Student: The target is a plasmid maintenance system killer protein from Pasteurellaceae, and the binder is an antibody Fv.

Target sequence: MIMHFACPDTKRFFNGERFVRFISCERLAIRKLQQLNAATSLEFLTKLPNNKLETTLYNHVSYYNLKINEQWSLLFLWDHNSPTDVKLVDMKEV

Starting design: VH: EVQLVQSGAEVKKPGSSVKVSCKASGGTFSDSAISWVRQAPGQGLEWMGGIDLFIGITNYAQKFQGRVTITADESTSTAYMELSSLRSEDTAVYYCARRISDYFRRGDTQTSWGQGTLVTVSS VL: NFMLTQPHSVSESPGKTVTISCTRSSGSISSNDVYWYQQRPGSAPTTVIYRSDKRPSGVPDRFSGSIDSSSNSASLTISGLKTEDEADYYCQSTGFNNLIAVFGGGTKLTVL

Folding the sequences together gives this model.
Amino acid sequence: MIMHFACPDTKRFFNGERFVRFISCERLAIRKLQQLNAATSLEFLTKLPNNKLETTLYNHVSYYNLKINEQWSLLFLWDHNSPTDVKLVDMKEV
Amino acid sequence: EVQLVQSGAEVKKPGSSVKVSCKASGGTFSDSAISWVRQAPGQGLEWMGGIDLFIGITNYAQKFQGRVTITADESTSTAYMELSSLRSEDTAVYYCARRISDYFRRGDTQTSWGQGTLVTVSS
Amino acid sequence: NFMLTQPHSVSESPGKTVTISCTRSSGSISSNDVYWYQQRPGSAPTTVIYRSDKRPSGVPDRFSGSIDSSSNSASLTISGLKTEDEADYYCQSTGFNNLIAVFGGGTKLTVL
């Protein structure tokens, strides 16, 4: 279960609010967010179809990176068997 | 408009397993959340678990964890529930139930129910 | 985790109105969608209310659903009762995701 989000827009999006800037990836992004929320381990995420779990430096911190498409990724940390600091990120701006 | 057709009634001995099928027609199967619900004679509805094909997850009620396995075959639009180590208390009608996994609330997410499958466990 | 409590039975005369309650034990009733199912003897359940207050196509408008935050409950109201409405009625709420289901204990409606 996601413990907290890094930004309000990602939290609102997860709760069903639509955002114009996410519209091109929204179906796949919400699928990945719901998978992350259901995850009890990092291994669970890697066993799901079409998931590739990597690491990425973001603001000098090593984040897990769950790729959505060529532009968008889901960045998060992992603490006490839960995703934390969850953010939907435009990787062209990183 | 989605219709769910379940496999026929079964009589089982204690300690055996049963596998019930639920074939969906109409709608898009890959967007489905399918639950399994049982009802013992004269009792209420009891959620056993389910599979969300949109997310790709499976959840089981704690009571059934370790005895129930829920799977789906997208090529045949069929979900399955297998219950192992059967006891007389597992005598019930087993239902499948389906909703669209619509997290944006854009569509009708009403529940469709299968006709039920009677499983009788007797020595 | 929470429970849903329904009255065991209710009865009312044809043409009258009945309300069946569904009270949530912890957390807000408004946090999750509520569904109502009708089950006639020997039959599978059918949906009469989804998303707390919406009717499926083919369900008469004399069936209505509501939420009362002050009592932390959902209600199914059936007006203009008919003998064919005699059935068991179950409320169901979703859990932390839409796959998890929490059922009430069911209410036997008798139409006298």
């Amino acid at each position: 279960m996601i413990m907290h989000f890094a930004c309000p827009d990602t939290k609102r999006f997860f709760n069903g609010e639509r955002f114009v800037r996410f519209i091109s990836c929204e179906r796949l992004a919400i699928r990945k967010l719901q998978q992350l929320n259901a995850a009890t381990s990092l291994e669970f995420l890697t066993k799901l179809p079409n998931n590739k779990l990597e690491t990425t430096l973001y603001n000098h911190v090593s984040y897990y990176n769950l790729k959505i498409n060529e532009q968008w990724s889901l960045l998060f940390l992992w603490d006490h068997n839960s995703p934390t600091d969850v953010k939907l990120v435009d990787m062209k701006e990183v | 408009e989605v219709q769910l057709v379940q496999s026929g009634a079964e009589v089982k001995k204690p300690g055996s397993s049963v596998k019930v099928s639920c074939k969906a027609s109409g709608g898009t199967f890959s967007d489905s959340a399918i639950s399994w619900v049982r009802q013992a004679p004269g009792q209420g509805l009891e959620w056993m678990g389910g599979i969300d094909l949109f997310i790709g997850i499976t959840n089981y009620a704690q009571k059934f964890q370790g005895r129930v396995t829920i799977t789906a075959d997208e090529s045949t639009s069929t979900a399955y529930m297998e219950l192992s180590s059967l006891r007389s208390e597992d005598t019930a009608v087993y239902y499948c139930a389906r909703r669209i996994s619509d997290y944006f609330r854009r569509g009708d997410t009403q529940t469709s129910w299968g006709q039920g499958t009677l499983v009788t466990v007797s020595s | 985790n929470f429970m849903l409590t329904q009255p065991h039975s209710v009865s009312e005369s044809p043409g009258k109105t009945v309300t069946i309650s569904c009270t949530r034990s912890s957390g807000s009733i408004s946090s999750n969608d509520v569904y109502w199912y009708q089950q006639r003897p020997g039959s599978a359940p059918t949906t009469v209310i989804y998303r707390s207050d919406k009717r499926p196509s083919g369900v008469p408008d004399r069936f209505s659903g509501s939420i009362d935050s002050s009592s932390n409950s959902a209600s199914l109201t059936i007006s203009g009762l008919k003998t064919e409405d005699e059935a068991d009625y179950y409320c169901q709420s979703t859990g932390f995701n839409n796959l998890i289901a929490v059922f009430g204990g069911g209410t036997k409606l008798t139409v006298l």

How does this design sit on the target?

Tutor: Mainly through its VH loops. Numbering sequentially along each chain, VH Phe54 in CDR-H2 lies against the target's helical residues Arg27, Ile30 and Arg31, and VH Ile55 against Gln34 and Gln35. Backbone hydrogen bonds link them to target Arg31 and Gln35, respectively, while VH Ile57 meets target Phe44.

In CDR-H3, VH Tyr103 rests on target Gln34, VH Phe104 covers a patch around target Phe13 and Ile30, and VH Arg106 forms a salt bridge with target Glu26. In CDR-H1, VH Asp31 pairs with target Arg27. All structures and outcomes here are computed, so experiments might show something different.

Student: Does VH Phe104His impair binding to the target?

Tutor: Yes, predicted binding is severely impaired. The phenyl ring spans target Phe13, Gly16, Glu26 and Ile30, whereas the histidine variant cannot be placed reliably. Histidine is smaller and more polar, which probably suits this partly hydrophobic patch poorly. The start remains our working design.

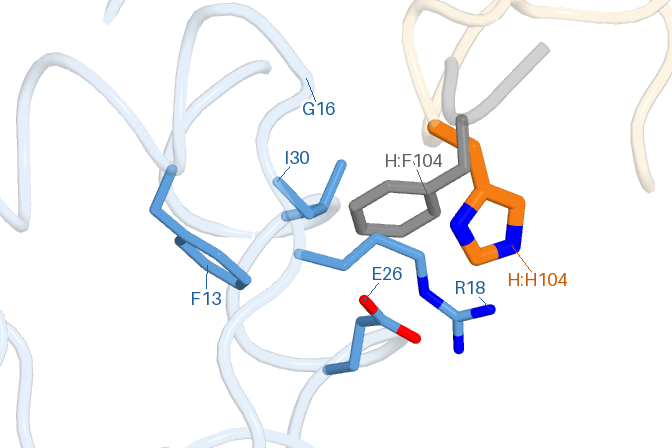
VH Phe104His is shown with the old side chain in gray, the new one in orange, and target Phe13, Gly16, Arg18, Glu26 and Ile30 in blue. Only one of the repeated predictions is pictured each time, with dashes for its possible hydrogen bonds; the text goes by what most predictions agree on, which may be fewer bonds.

Student: Would you classify VH Tyr103Ser as affinity-enhancing, affinity-reducing or neutral?

Tutor: Affinity-reducing, by prediction. Tyrosine lies against target Gln34, and with serine the binding arrangement becomes uncertain. Serine keeps a hydroxyl but lacks the ring, so the loss of reach and packing surface is a likely cause. Tyrosine stays.

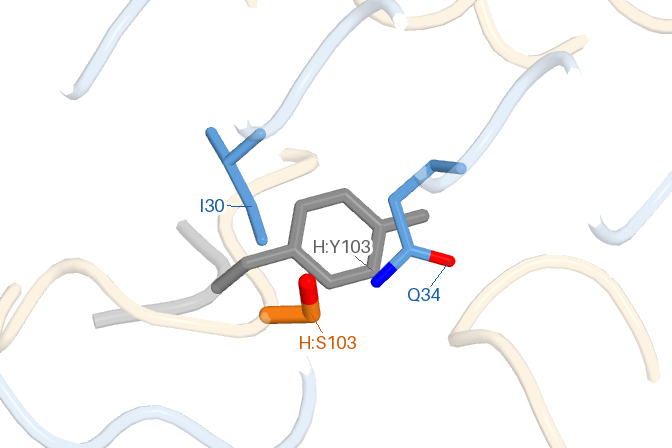
VH Tyr103Ser is overlaid on the working design's pose, beside target Ile30 and Gln34.

Student: What does VH Arg106Lys do to affinity?

Tutor: Nothing meaningful; predicted affinity holds steady. Arginine bridges to target Glu26 and leans on target Arg18 despite their like charges. Lysine loses the bridge and the packing while staying near that positive charge, which suggests those contacts add little overall. The substitution is not carried forward.

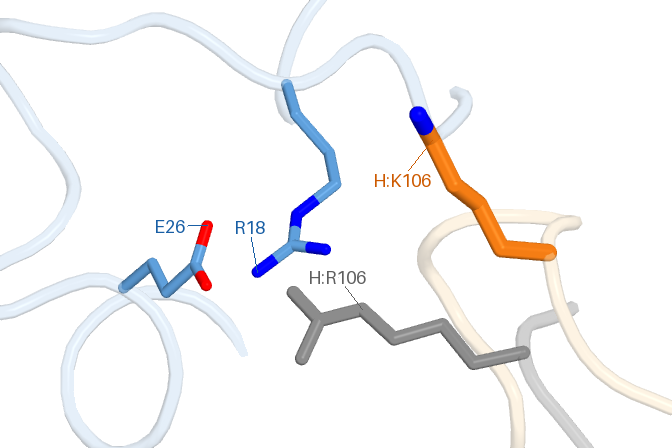
VH Arg106Lys appears with target Arg18 and Glu26.

Student: Would VH Ile55Arg disrupt binding?

Tutor: Yes, modelled binding is badly disrupted, so isoleucine stays. It fits against target Gln34 and Gln35, with a backbone hydrogen bond to the latter, while the arginine variant has no dependable pose. A long, positive side chain may be hard to accommodate against this helix, especially near target Arg31.

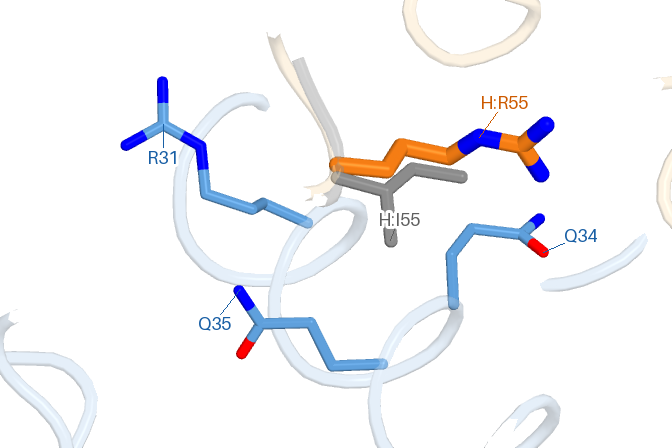
VH Ile55Arg is superimposed on the working design's pose, with target Arg31, Gln34 and Gln35.

Student: Is VH Asp31Thr/Phe104Met a poorer binder than the working design?

Tutor: No, it is predicted to be about equivalent. VH Thr31 only grazes target Arg27, giving up the salt bridge. VH Met104 keeps contact with target Glu26 and Ile30, but not Phe13 or Gly16. A flexible hydrophobic chain may partly stand in for the ring, though the effects of the paired substitutions cannot be separated. Neither is kept.

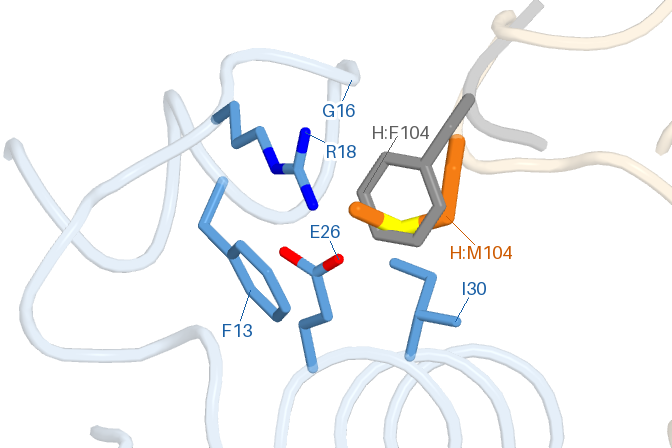
VH Phe104Met is drawn with target Phe13, Gly16, Arg18, Glu26 and Ile30.

Student: Does VH Phe54Glu impair binding?

Tutor: Yes, the predicted loss is large. Phenylalanine lies across target Arg27, Ile30 and Arg31, and the glutamate variant finds no convincing placement. An acid might seem a good match for those arginines, but their long carbon stems and the isoleucine also offer a nonpolar surface, which the ring probably exploits. Phenylalanine is retained.

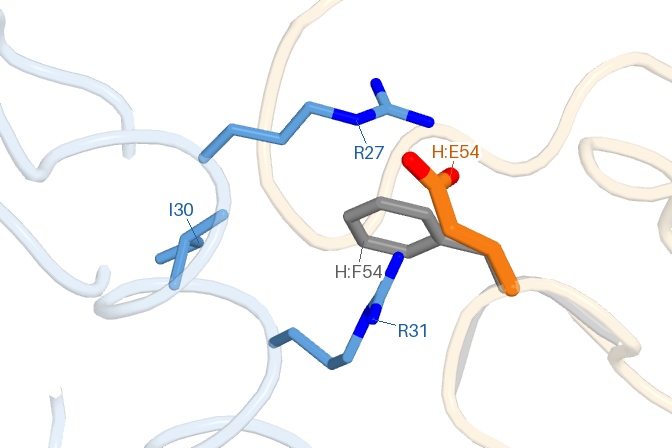
VH Phe54Glu is laid onto the working design's pose, next to target Arg27, Ile30 and Arg31.

Student: How would you classify VH Gly56Glu: enhancing, reducing or neutral?

Tutor: Affinity-enhancing in the predictions, and it enters the working design. Glycine only brushes target Leu48, whereas glutamate lies along target Arg31 and forms a salt bridge with it. Meanwhile VH Phe54 stops packing against that arginine, and VH Ile57 leaves target Phe44. The gain could come from the charge pairing or simply from having a longer side chain here.

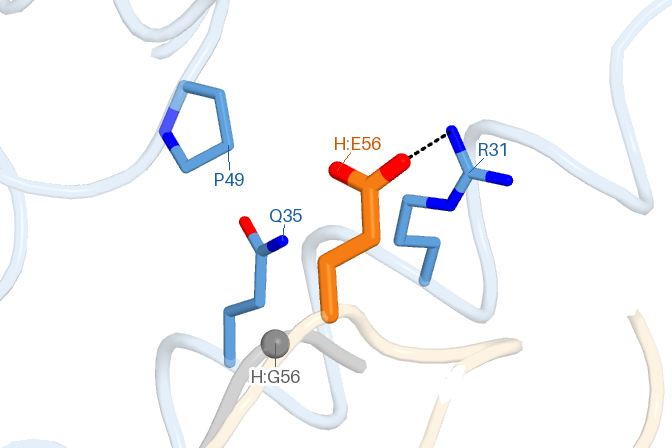
VH Gly56Glu is shown with target Arg31, Gln35 and Pro49.

Student: What does VL Thr94Ser do to affinity?

Tutor: Computed affinity stays about level, and threonine is kept. Neither residue at this CDR-L3 position touches the target consistently. Elsewhere, VH Glu56 loses its packing and salt bridge with target Arg31, VH Phe54 regains that arginine, and VL Phe96 leaves target Ala38. This hints that the bridge is dispensable.

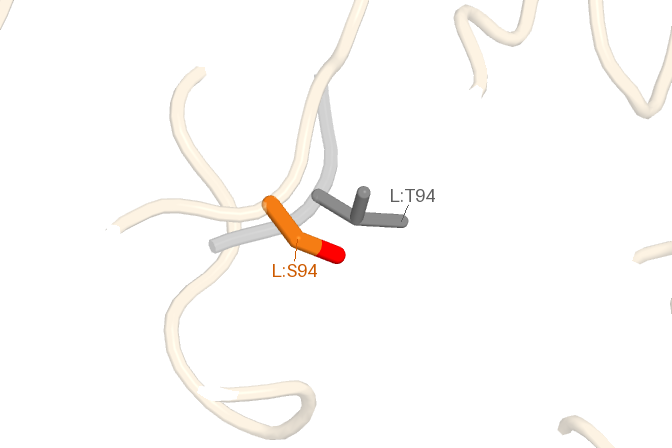
VL Thr94Ser is shown with no target residue near enough to draw.

Student: Would VH Phe54Leu disrupt binding?

Tutor: Yes, it is expected to disrupt binding severely, and it is dropped. In the working design, phenylalanine rests on target Arg27 and Ile30, with a backbone hydrogen bond to Arg31. With leucine, no trustworthy pose emerges. Since both leucine and glutamate fare so poorly, the site seems to need a broad, flat ring, beyond hydrophobicity alone.

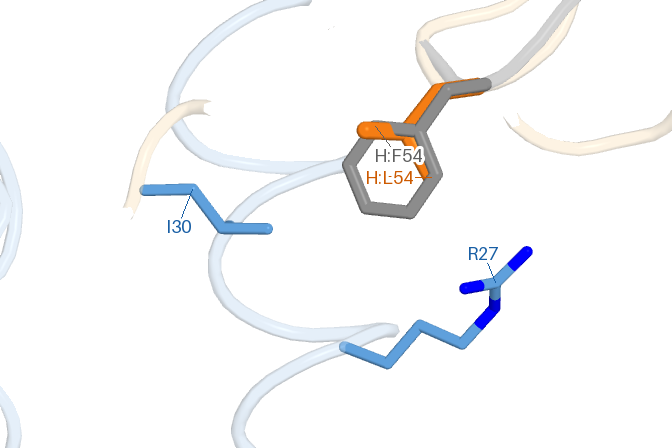
VH Phe54Leu appears beside target Arg27 and Ile30.

Student: Is VH Tyr103Leu/Phe104Leu a poorer binder than the working design?

Tutor: Yes, a far poorer one by prediction. VH Tyr103 contacts target Gln34, and VH Phe104 at this stage covers target Phe13, Gly16, Arg18, Glu26 and Ile30. The variant's placement is uncertain. Shorter, branched side chains may fail to cover the same surface, but neither substitution can be blamed alone. Both rings stay.

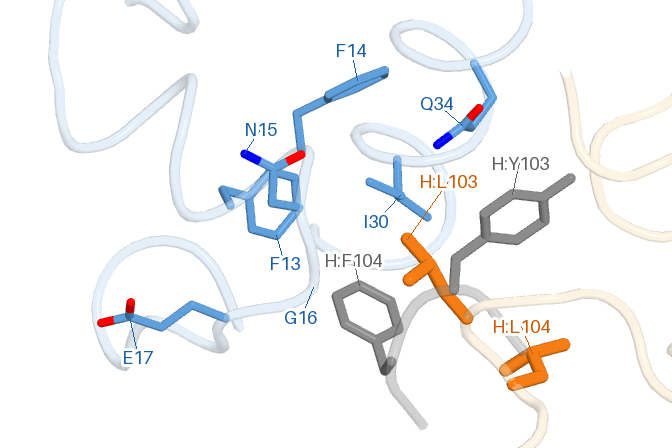
VH Tyr103Leu/Phe104Leu is overlaid on the working design's pose, with target residues including Phe13, Gly16, Ile30 and Gln34.

Student: Does VH Glu56Met impair binding?

Tutor: No; predicted binding is left intact. Methionine trades glutamate's packing and salt bridge at target Arg31 for contact with target Pro49. VH Phe54 regains target Arg31 and VH Ile57 regains target Phe44, while VH Phe104 loses target Arg18. An uncharged residue doing as well suggests that side-chain bulk matters more than charge here. Glutamate remains.

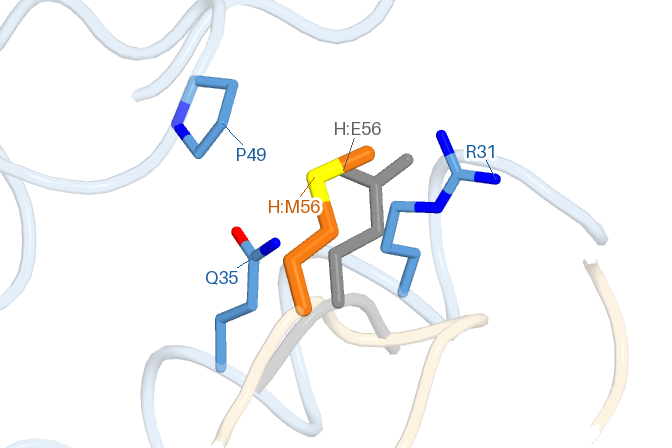
VH Glu56Met is drawn with target Arg31, Gln35 and Pro49.

Student: Is VL Gly95Asp affinity-enhancing, affinity-reducing or neutral?

Tutor: Affinity-enhancing, as modelled, so it joins VH Gly56Glu in the working design. Neither glycine nor aspartate makes lasting contact with the target. However, neighboring VL Phe96 gains target Met1, VH Phe54 regains target Arg31, and VH Ile57 regains target Phe44. VH Glu56 lets go of target Arg31, and VH Phe104 of target Phe13. Replacing a flexible glycine may reshape CDR-L3, but these mixed changes do not establish a cause.

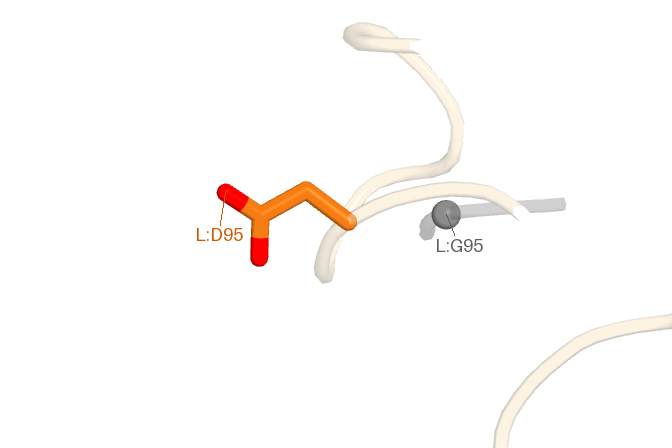
VL Gly95Asp is shown with no target residue within drawing range.

Student: What does VH Phe104Asn/VL Phe96Trp do to affinity?

Tutor: It lowers predicted affinity sharply, and neither substitution is kept. VH Phe104 rests on target Glu26 and Ile30, whereas asparagine has no stable contact. VL Trp96 exchanges packing on target Met1 for a faint touch of Gln34 and Asn37. VH Tyr103 also shifts from target Gln34 to Arg27, and VH Arg105 picks up target Gly16. A penalty for polarity at VH 104 would agree with the histidine variant, but the bulkier tryptophan may contribute too.

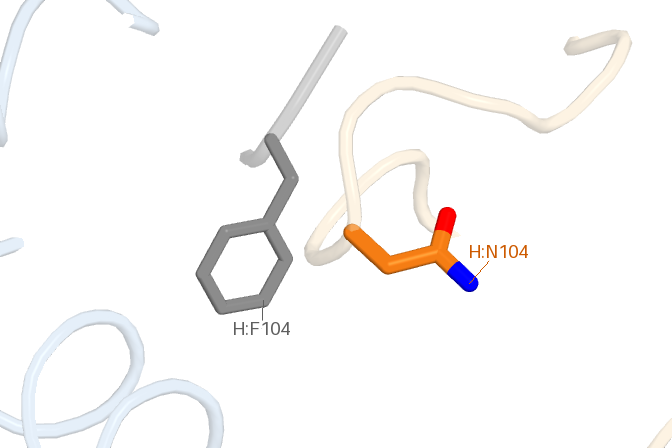
VH Phe104Asn is shown with the earlier binder laid onto the new pose and no target residue close enough to draw.

Student: Would VL Ser52Asn disrupt binding?

Tutor: No, modelled binding looks undisturbed. This CDR-L2 position does not steadily engage the target with either small polar residue, which may explain its tolerance. VL Leu99 loses contact with target Ala38 at no evident cost. Serine stays.

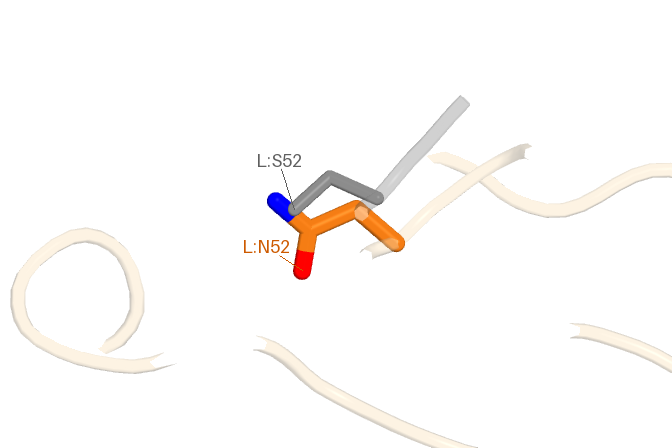
VL Ser52Asn appears without any target residue close enough to include.

Student: Is VH Asp52Asn/Ser101Val a poorer binder than the working design?

Tutor: No, it is predicted to be a better binder, and both substitutions are adopted. Neither position holds a steady target contact before or after, yet VH Phe104 recovers target Phe13, Gly16 and Arg18. Removing a charge in CDR-H2 or adding a branched residue in CDR-H3 might help seat that ring. That is an inference, and the credit belongs to the pair.

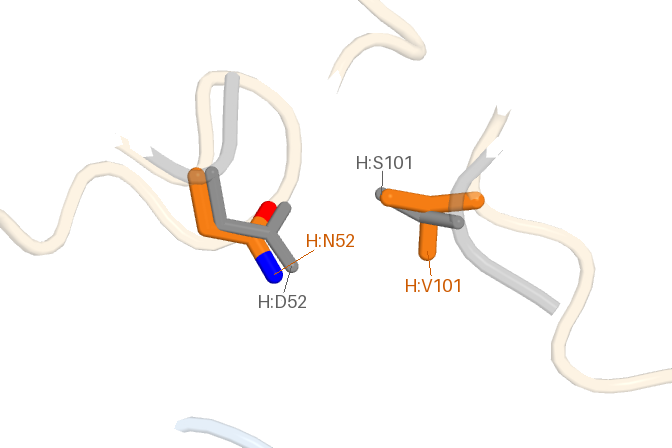
VH Asp52Asn/Ser101Val is shown with no target residue near enough to appear.

Student: Which design is best overall?

Tutor: The one carrying VH Asp52Asn/Gly56Glu/Ser101Val and VL Gly95Asp. Its predicted binding is far better than the start's, and its interface is modelled with confidence.

Final design: VH: EVQLVQSGAEVKKPGSSVKVSCKASGGTFSDSAISWVRQAPGQGLEWMGGINLFIEITNYAQKFQGRVTITADESTSTAYMELSSLRSEDTAVYYCARRIVDYFRRGDTQTSWGQGTLVTVSS VL: NFMLTQPHSVSESPGKTVTISCTRSSGSISSNDVYWYQQRPGSAPTTVIYRSDKRPSGVPDRFSGSIDSSSNSASLTISGLKTEDEADYYCQSTDFNNLIAVFGGGTKLTVL

Of the changed residues, only VH Glu56 steadily touches the target, now at Pro49.

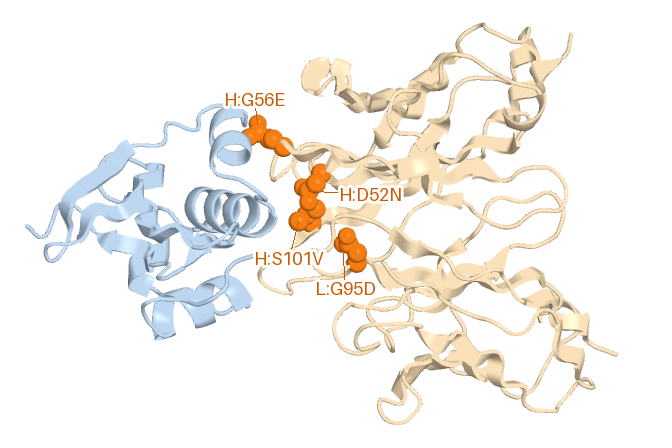
The whole final complex has the target in pale blue, the binder in pale orange, and the side chains that differ from the start as orange spheres.

Student: So what does this target want from a binder?

Tutor: The predictions favor aromatic and hydrophobic packing along the target's helical stretch from Glu26 to Gln35. That means phenylalanine at VH 54 against target Arg27, Ile30 and Arg31, isoleucine at VH 55 against target Gln34, and tyrosine at VH 103 against target Ile30 and Gln34. At VH 104 they favor phenylalanine, reaching from that helix to target Phe13, Gly16 and Arg18, although methionine is tolerated in a paired variant.

Around this core, VH Ile57 meets target Phe44 and Leu48, VL Phe96 meets target Met1, and VL Leu99 meets target Ala38. A long side chain, glutamate or methionine, suits VH 56. Away from direct contact, the predictions favor VL Asp95 and the combination of VH Asn52 with VH Val101.

The salt bridges from VH 31, 56 and 106 each appear expendable. The changes to avoid are removing the ring at VH 54 or 103, placing arginine at VH 55, and making VH 104 polar.